# A minibinder on a glutamine amidotransferase domain

The starting design was a helical minibinder of 70 residues, set against strands and loops of a glutamine amidotransferase domain-containing protein from Bacteroidota.

Target: MVTIINFGSKKTPLIASVVASCGKENRIVNWDDCIDDDLKSATKLIFSGSPTMFTQADLDPYISKFSFIKNGQIPVLAICFGHQLMGILHGATIFRGEEVRTENKIRVLKKDTLFDGLFPTCEMKEDHTEGISLPAGFIHLATSASYTNEAMRHPTLPLWGVQFHPEVSGSNGEKLIGNFLR

Starting binder: MLTQEELFDALIDDKSGERWEMMDEFEAKFFAAKGIDPDNPSDEDEYQEAFDEMLAQFAEIIQEELEANQ

A model of the two together, with the target as the first chain:
């Protein structure tokens, strides 16, 4: 069971559609309604985006509920807002950056299974105004001309974050989500 | 020495885009000298090794530029 944690993005149903197209059972759980059994019963987690701005939100509920991913027992793909949350959980710094609402060339800096068939560059859709620094020890997987930390991975645990939106990036995005689901 | 993150921050912070153009030109010359097509590499491990070497050399160039402008 792939559990998709909904942080409020209108694109969250499209994440579920891509997971289903990969032949995987999935469910969407709202982040504020999820309980420990929802989180611990998942074979994989996908964190959605959100219209919520981390520079304007109380972080304590997110940190309290999702710090458990740091133990690495469940693989996580964190998208946009989720990518930033993963960074915050690992000590990174949130900042307000330039608004990016376009298709962007993603430059892959390091081979990784997440980017199989997308190396060394791919086009992905962007929709964000906040960014996250690279947490200490994380592998810097990708950059673009507009934003440094487009993708990252924990050095030893199955935790990936992407700033772009694979769920609306066509065949490239479907491939990336499919790579995570393997 | 600049980290990879610091290097790309420096490229993006340059609103003229000149540093990014410098990197693209350096990368093109570097890979041409090695006979590697950086857009469609036939050997991804060979590409990765060359890219890491290229990036380390380019980071030195940018670091010297930043220090000269202090």
């Amino acid at each position: 069971m792939v559990t998709i944690i909904n942080f409020g993005s209108k694109k969250t149903p499209l994440i579920a559609s891509v997971v289903a197209s990969c032949g995987k059972e999935n469910r969407i759980v709202n982040w504020d309604d999820c309980i420990d059994d929802d989180l611990k019963s998942a074979t994989k987690l996908i964190f959605s985006g959100s219209p919520t701005m981390f520079t304007q939100a109380d972080l304590d509920p997110y940190i309290s509920k999702f710090s458990f991913i740091k133990n690495g027992q469940i693989p996580v793909l964190a998208i946009c807002f989720g990518h930033q949350l993963m960074g915050i959980l690992h000590g990174a710094t949130i900042f307000r950056g330039e608004e990016v609402r376009t298709e962007n060339k993603i430059r892959v800096l390091k081979k990784d299974t997440l980017f199989d068939g997308l190396f060394p560059t791919c086009e992905m859709k962007e929709d964000h105004t906040e960014g996250i620094s690279l947490p200490a020890g994380f592998i810097h997987l990708a950059t673009s001309a507009s934003y440094t930390n487009e993708a990252m991975r924990h050095p030893t645990l199955p935790l990936w974050g992407v700033q772009f939106h694979p769920e609306v990036s066509g065949s490239n995005g479907e491939k990336l989500i499919g790579n995570f689901l393997r | 020495m600049l980290t990879q993150e610091e290097l790309f921050d420096a490229l993006i912070d340059d609103k003229s885009g000149e540093r990014w153009e410098m990197m693209d030109e350096f990368e093109a010359k570097f890979f041409a000298a090695k006979g590697i097509d950086p857009d469609n590499p036939s050997d991804e491990d060979e590409y990765q090794e060359a890219f890491d070497e290229m990036l380390a050399q380019f980071a030195e160039i940018i670091q010297e530029e930043l220090e000269a402008n202090q």

All structures and binding changes here were computed, not measured.

The binder's first helix lay along the target's Leu109, Leu134, His140 and the stretch from Thr143 to Thr148. Its second helix paired Asp24 and Glu27 with the target's Arg107, and its third covered target residues Leu109 to Lys111, Phe119 and Pro120. Each design was compared with the reference, the best so far, and was built from it. Every change was to the binder.

## Pro38 to Met

The Pro38 to Met variant was predicted to bind about as well as the reference. Either loop residue only grazed the target's Pro120. The binder's Trp20 gained contact with the target's Arg107, but the reference stayed.

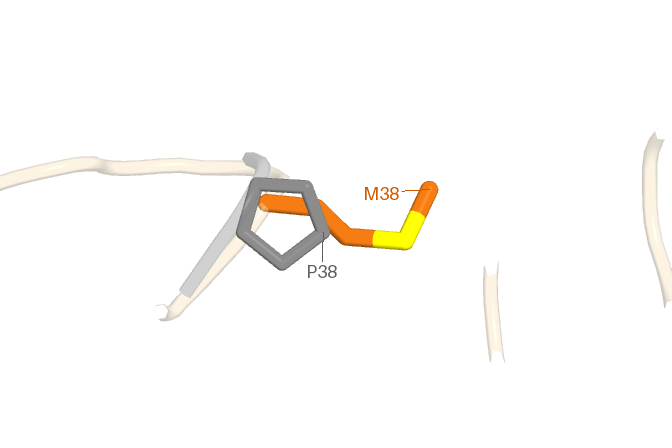
Pro38 to Met, with the old side chain gray, the new orange, and no target residue (blue in these close-ups) near enough to draw. Only one of the repeated predictions is pictured each time, with dashes for its possible hydrogen bonds; the text counts only contacts that most of the models share.

## Ile12 to Tyr, Lys15 to Arg, Pro38 to Gln

With Ile12 to Tyr, Lys15 to Arg and Pro38 to Gln, predicted binding suffered. Ile12, in the first helix, had rested on target residues Ala145 to Thr148. Tyrosine added hydrogen bonds to Thr143 and nearby backbone, loop residue Arg15 formed a salt bridge with the target's Glu98, and Gln38 remained peripheral. However, the binder's Gln4, Glu5 and Phe8 lost contacts, so the gains may have unseated the helix. No single change could be blamed.

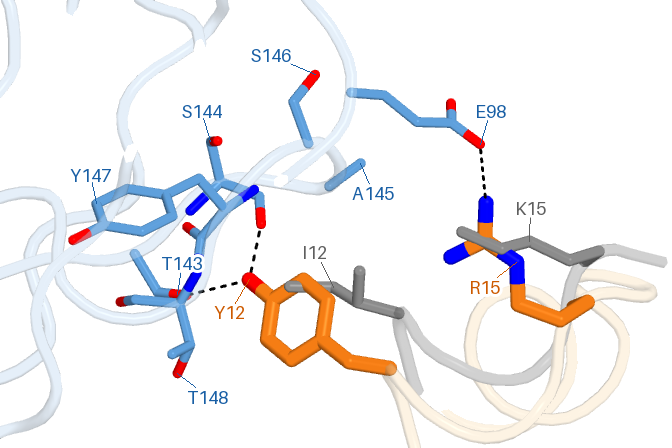
Ile12 to Tyr and Lys15 to Arg, with target Glu98 and Thr143 to Thr148.

## Ile12 to Phe

Given Ile12 to Phe, the binder was expected to bind far worse. The ring kept only the target's Ser146 and Tyr147, and the binder's Gln4, Glu5 and Asp9 lost hydrogen bonds, despite a new salt bridge from its Asp39 to the target's Lys105. An aromatic ring was probably too bulky here.

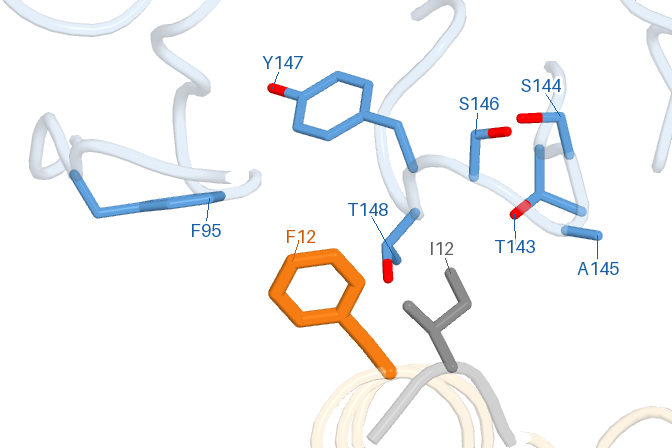
Ile12 to Phe, with target Phe95 and Thr143 to Thr148.

## Phe51 to Leu

With Phe51 to Leu, computed binding rose. Both side chains reached the target's Leu109 from the third helix, and the binder's Trp20 picked up Arg107. The smaller hydrophobic residue may have fitted more comfortably. This design became the reference.

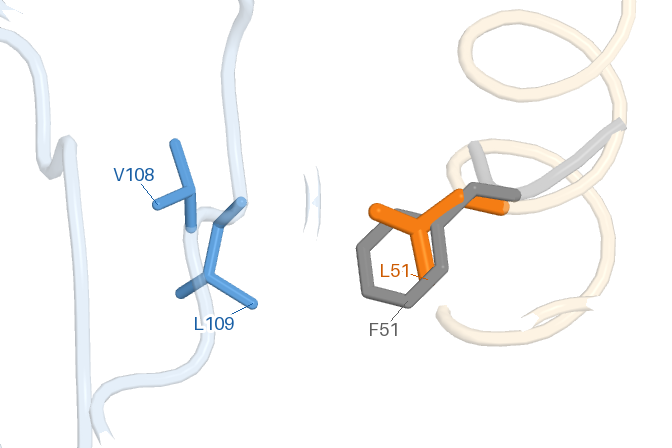
Phe51 to Leu, with target Val108 and Leu109.

## Met23 to Phe

The Met23 to Phe variant was predicted to bind more tightly, and was carried forward. Either residue, in the second helix, only brushed the target's Arg107, and Trp20 lost its contact there. The contacts did not explain the gain.

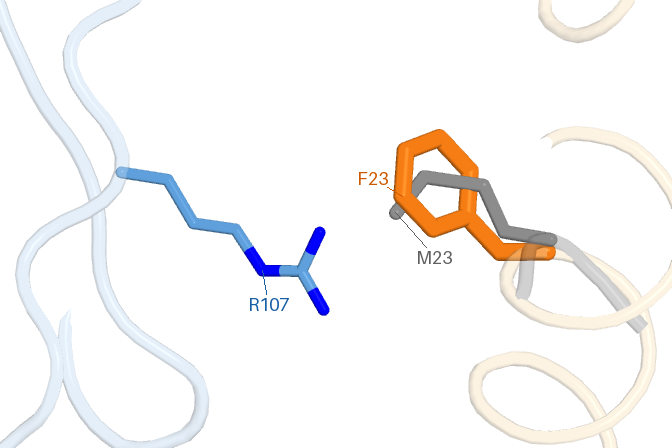
Met23 to Phe, with target Arg107.

## Pro38 to Met, with Phe23 and Leu51

For Pro38 to Met on this background, predicted binding was essentially unaffected. Methionine again skimmed the target's Pro120, and Trp20 regained Arg107. The reference was unchanged.

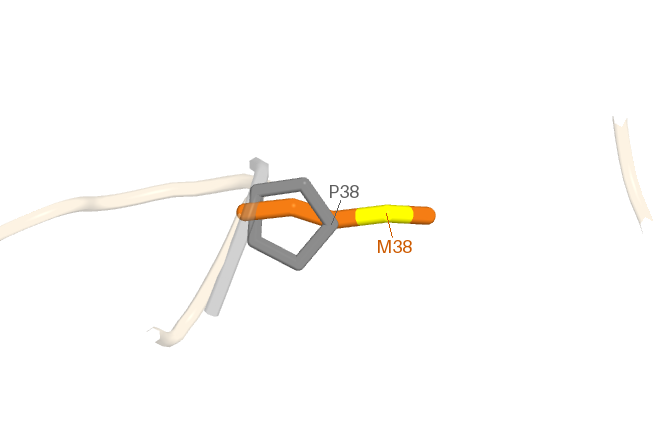
Pro38 to Met, with no target residue close enough to draw.

## Pro41 to Glu

Given Pro41 to Glu, the binder was expected to bind worse. This loop proline had rested against the target's Pro120. Glutamate found no lasting partner, and the binder's Gln48 lost its packing against Lys111. A charge probably suited this nonpolar spot poorly.

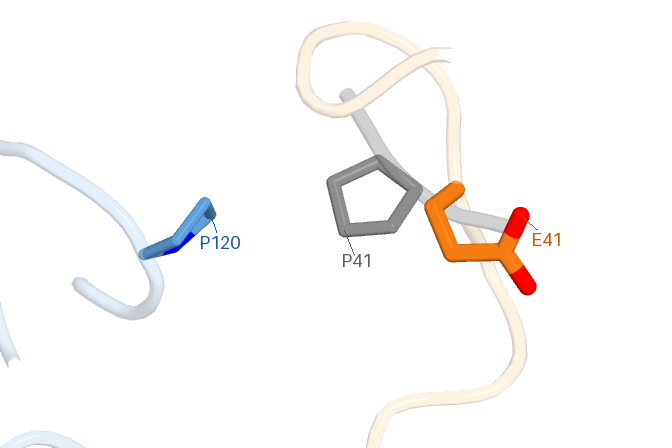
Pro41 to Glu, with target Pro120.

## Leu51 to Lys

With Leu51 to Lys, computed binding dropped steeply. Leucine had covered the target's Leu109, whereas the variant could not be placed reliably. Burying a charge against a hydrophobic side chain was the likely cost.

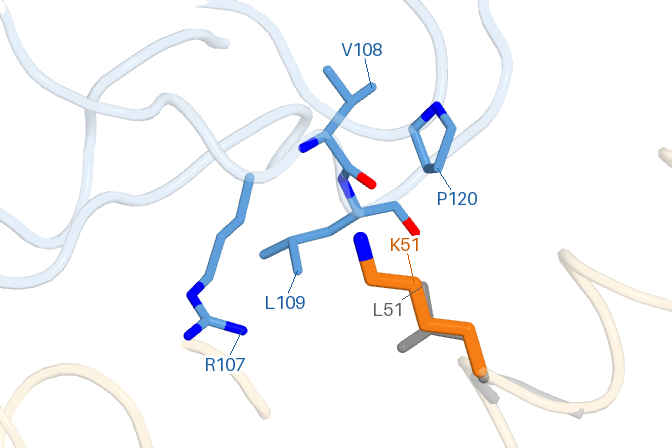
Leu51 to Lys, with the variant laid onto the earlier pose beside target Arg107, Val108, Leu109 and Pro120.

## Glu44 to Gly

The Glu44 to Gly variant was predicted to bind less tightly. Glutamate, in the third helix, had leaned on the target's Lys111 and Phe119, which glycine hardly reached. Lost packing and a more flexible helix may both have mattered.

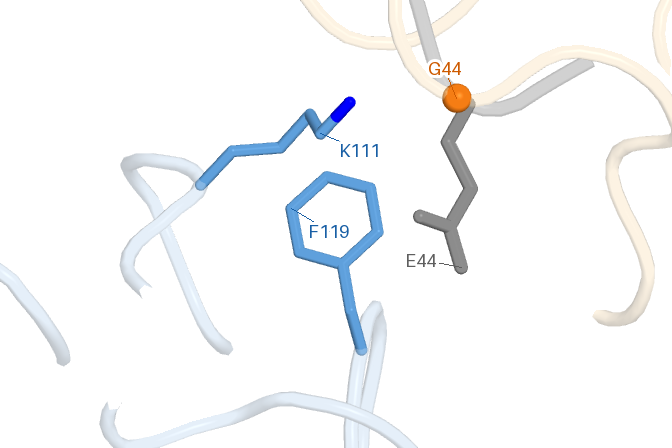
Glu44 to Gly, with target Lys111 and Phe119.

## Glu5 to Ser, Ile12 to Val, Pro38 to Gln

With Glu5 to Ser, Ile12 to Val and Pro38 to Gln, predicted binding improved, and all three were kept. In the first helix, Ser5 still touched the target's Leu134 but gave up glutamate's hydrogen bond there and its contact with Thr148. Val12 retained Ser146 and Tyr147, while Gln38 stayed marginal. The binder's Trp20 gained packing on Arg107 and a hydrogen bond to the backbone of Ala145. Smaller side chains may have let the binder settle, but no change could be credited alone.

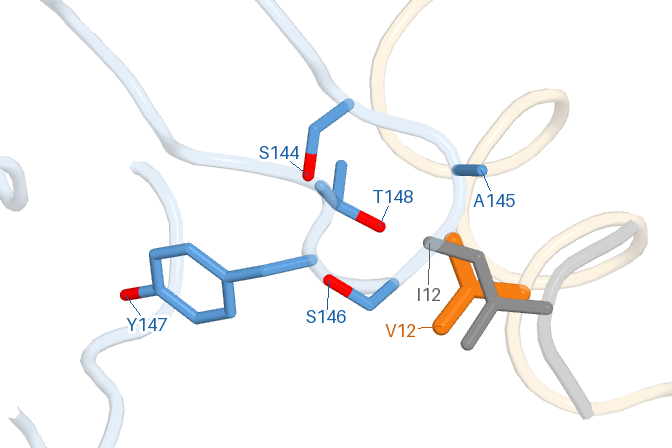
Ile12 to Val, with target Ser144 to Thr148.

## Pro41 to Glu, with Ser5, Val12 and Gln38

Given Pro41 to Glu on this background, the binder was expected to bind worse. Contact with the target's Pro120 again vanished without replacement, supporting a role for the proline ring.

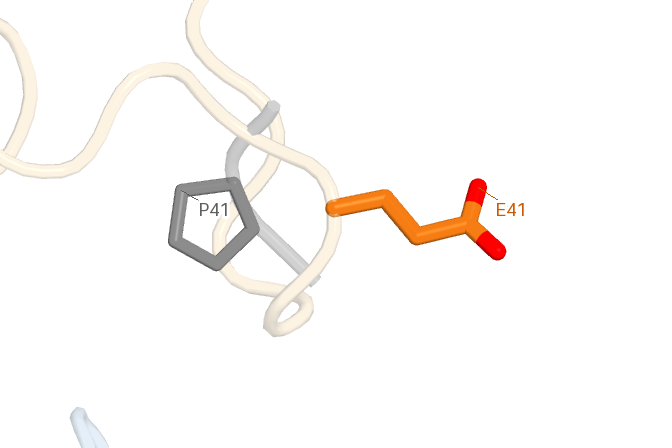
Pro41 to Glu, with the old binder laid onto the new pose and no target residue close enough to draw.

## Phe8 to Val

With Phe8 to Val, computed binding fell sharply. From the first helix, phenylalanine had spanned the target's Leu109, His140, Thr143 and Thr148. Valine missed Leu109, and the binder's Gln4 lost both its packing there and its hydrogen bonds to His140, although Ser5 gained one. Valine was probably too short to fill the site.

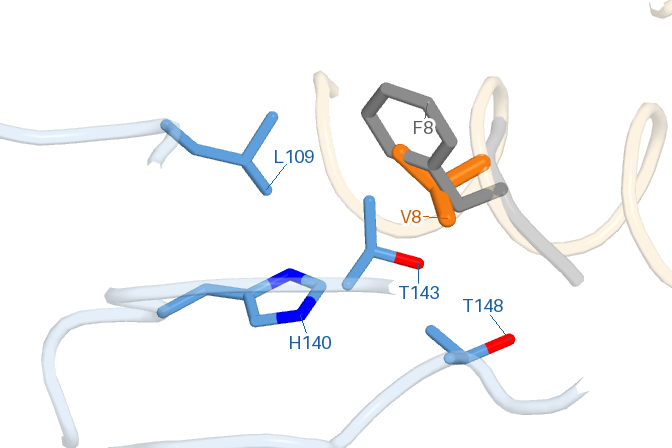
Phe8 to Val, with target Leu109, His140, Thr143 and Thr148.

## Leu51 to Pro

The Leu51 to Pro variant was predicted to bind far less tightly. Proline did not hold the target's Leu109, and the binder's Gln4, Glu27 and Pro41 also lost contacts. Lacking a backbone amide hydrogen, proline may have distorted the third helix.

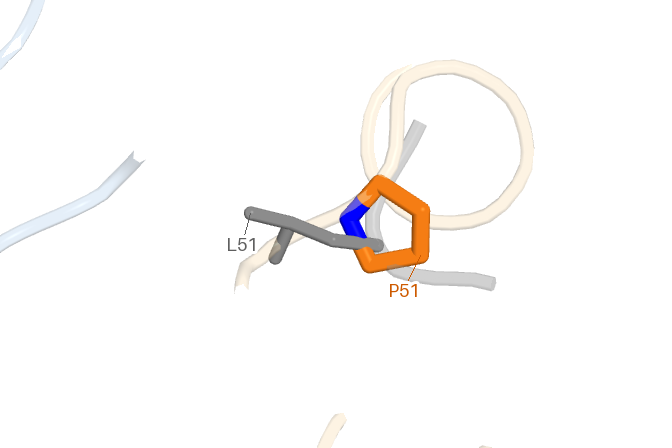
Leu51 to Pro, with the old binder laid onto the new pose and no target residue close enough to draw.

## Gln4 to Asp, Ser5 to Glu, Asp45 to Glu

With Gln4 to Asp, Ser5 to Glu and Asp45 to Glu, predicted binding suffered badly. Position 4 left the target's Leu109 and His140 for a salt bridge with Arg107, and position 5 moved from Leu134 to Pro120. In the third helix, Glu45 lost aspartate's salt bridge with Lys111. These new partners suggested a shifted binder, though the cause could not be isolated.

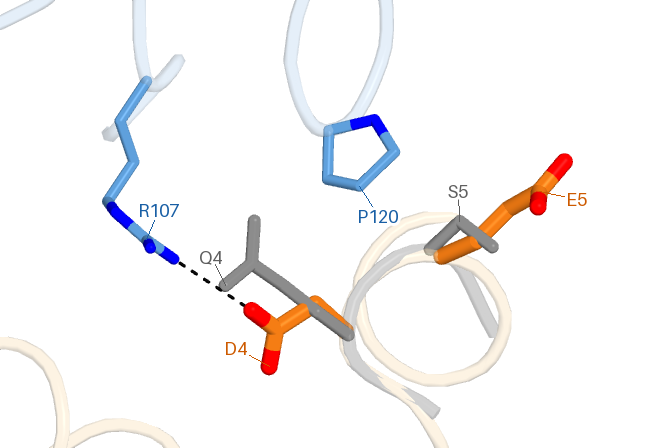
Gln4 to Asp and Ser5 to Glu, with the old binder laid onto the new pose beside target Arg107 and Pro120.

## Phe23 to Ser

Given Phe23 to Ser, the binder was expected to bind far worse, and no reliable pose emerged. Phenylalanine had scarcely met the target's Arg107, so hydrophobic bulk here may instead have supported the binder's own fold.

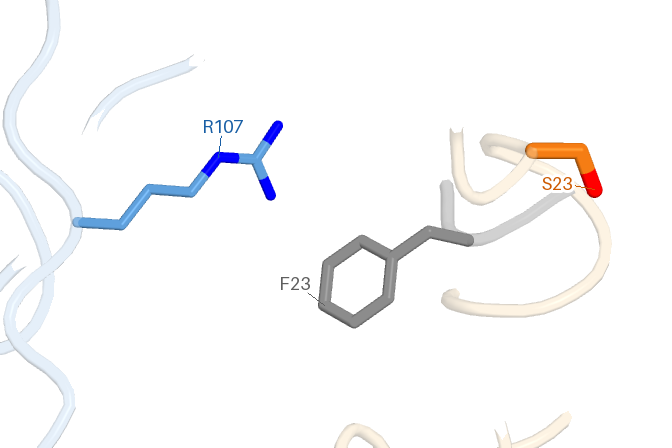
Phe23 to Ser, with the variant laid onto the earlier pose beside target Arg107.

## Phe8 to Asn

With Phe8 to Asn, computed binding dropped greatly, leaving the pose uncertain. Small and polar, asparagine presumably could not replace the ring's broad contact with the target's Leu109, His140, Thr143 and Thr148.

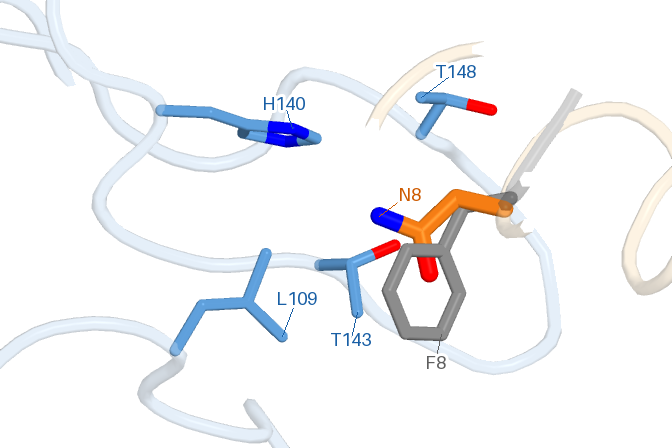
Phe8 to Asn, with target Leu109, His140, Thr143 and Thr148.

## What this target wants

The best design carried Glu5 to Ser, Ile12 to Val, Met23 to Phe, Pro38 to Gln and Phe51 to Leu. It had a confidently modelled interface and was predicted to bind far better than the start.

Final binder: MLTQSELFDALVDDKSGERWEMFDEFEAKFFAAKGIDQDNPSDEDEYQEALDEMLAQFAEIIQEELEANQ

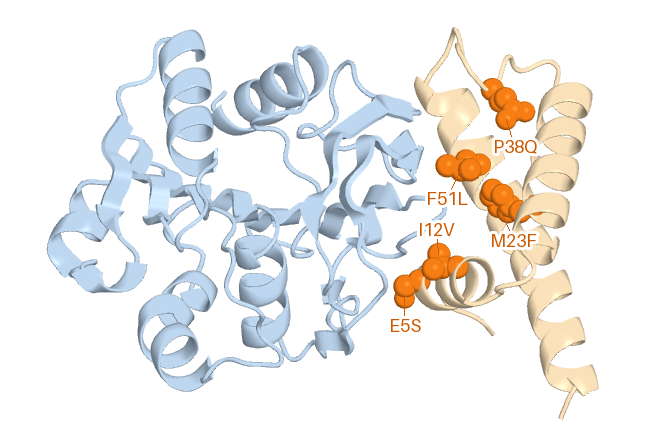
The final complex, with the target pale blue, the binder pale orange and changed side chains as orange spheres.

The predictions favored hydrophobic cover of the target's Leu109, from a large ring at binder position 8 and leucine at 51. They also favored a compact aliphatic residue at 12, phenylalanine at 23, proline at 41 against the target's Pro120, and glutamate over glycine at 44. Position 38 appeared tolerant.

Around this core, the binder's Gln4, Asp9, Trp20 and Gln48 hydrogen-bonded to the target's His140, Thr148, Ala145 backbone and Leu109 and Lys111 backbone, respectively. The binder's Tyr47 lay on Phe119 and Pro120. Its Asp24 and Glu27 paired with the target's Arg107, Asp45 with Lys111, Asp52 with Lys110, and Lys15 with Glu98. None of these was tested alone.

The predictions argued against aromatic bulk at binder position 12, small side chains at 8 or 23, a negative charge at 41, and lysine or proline at 51.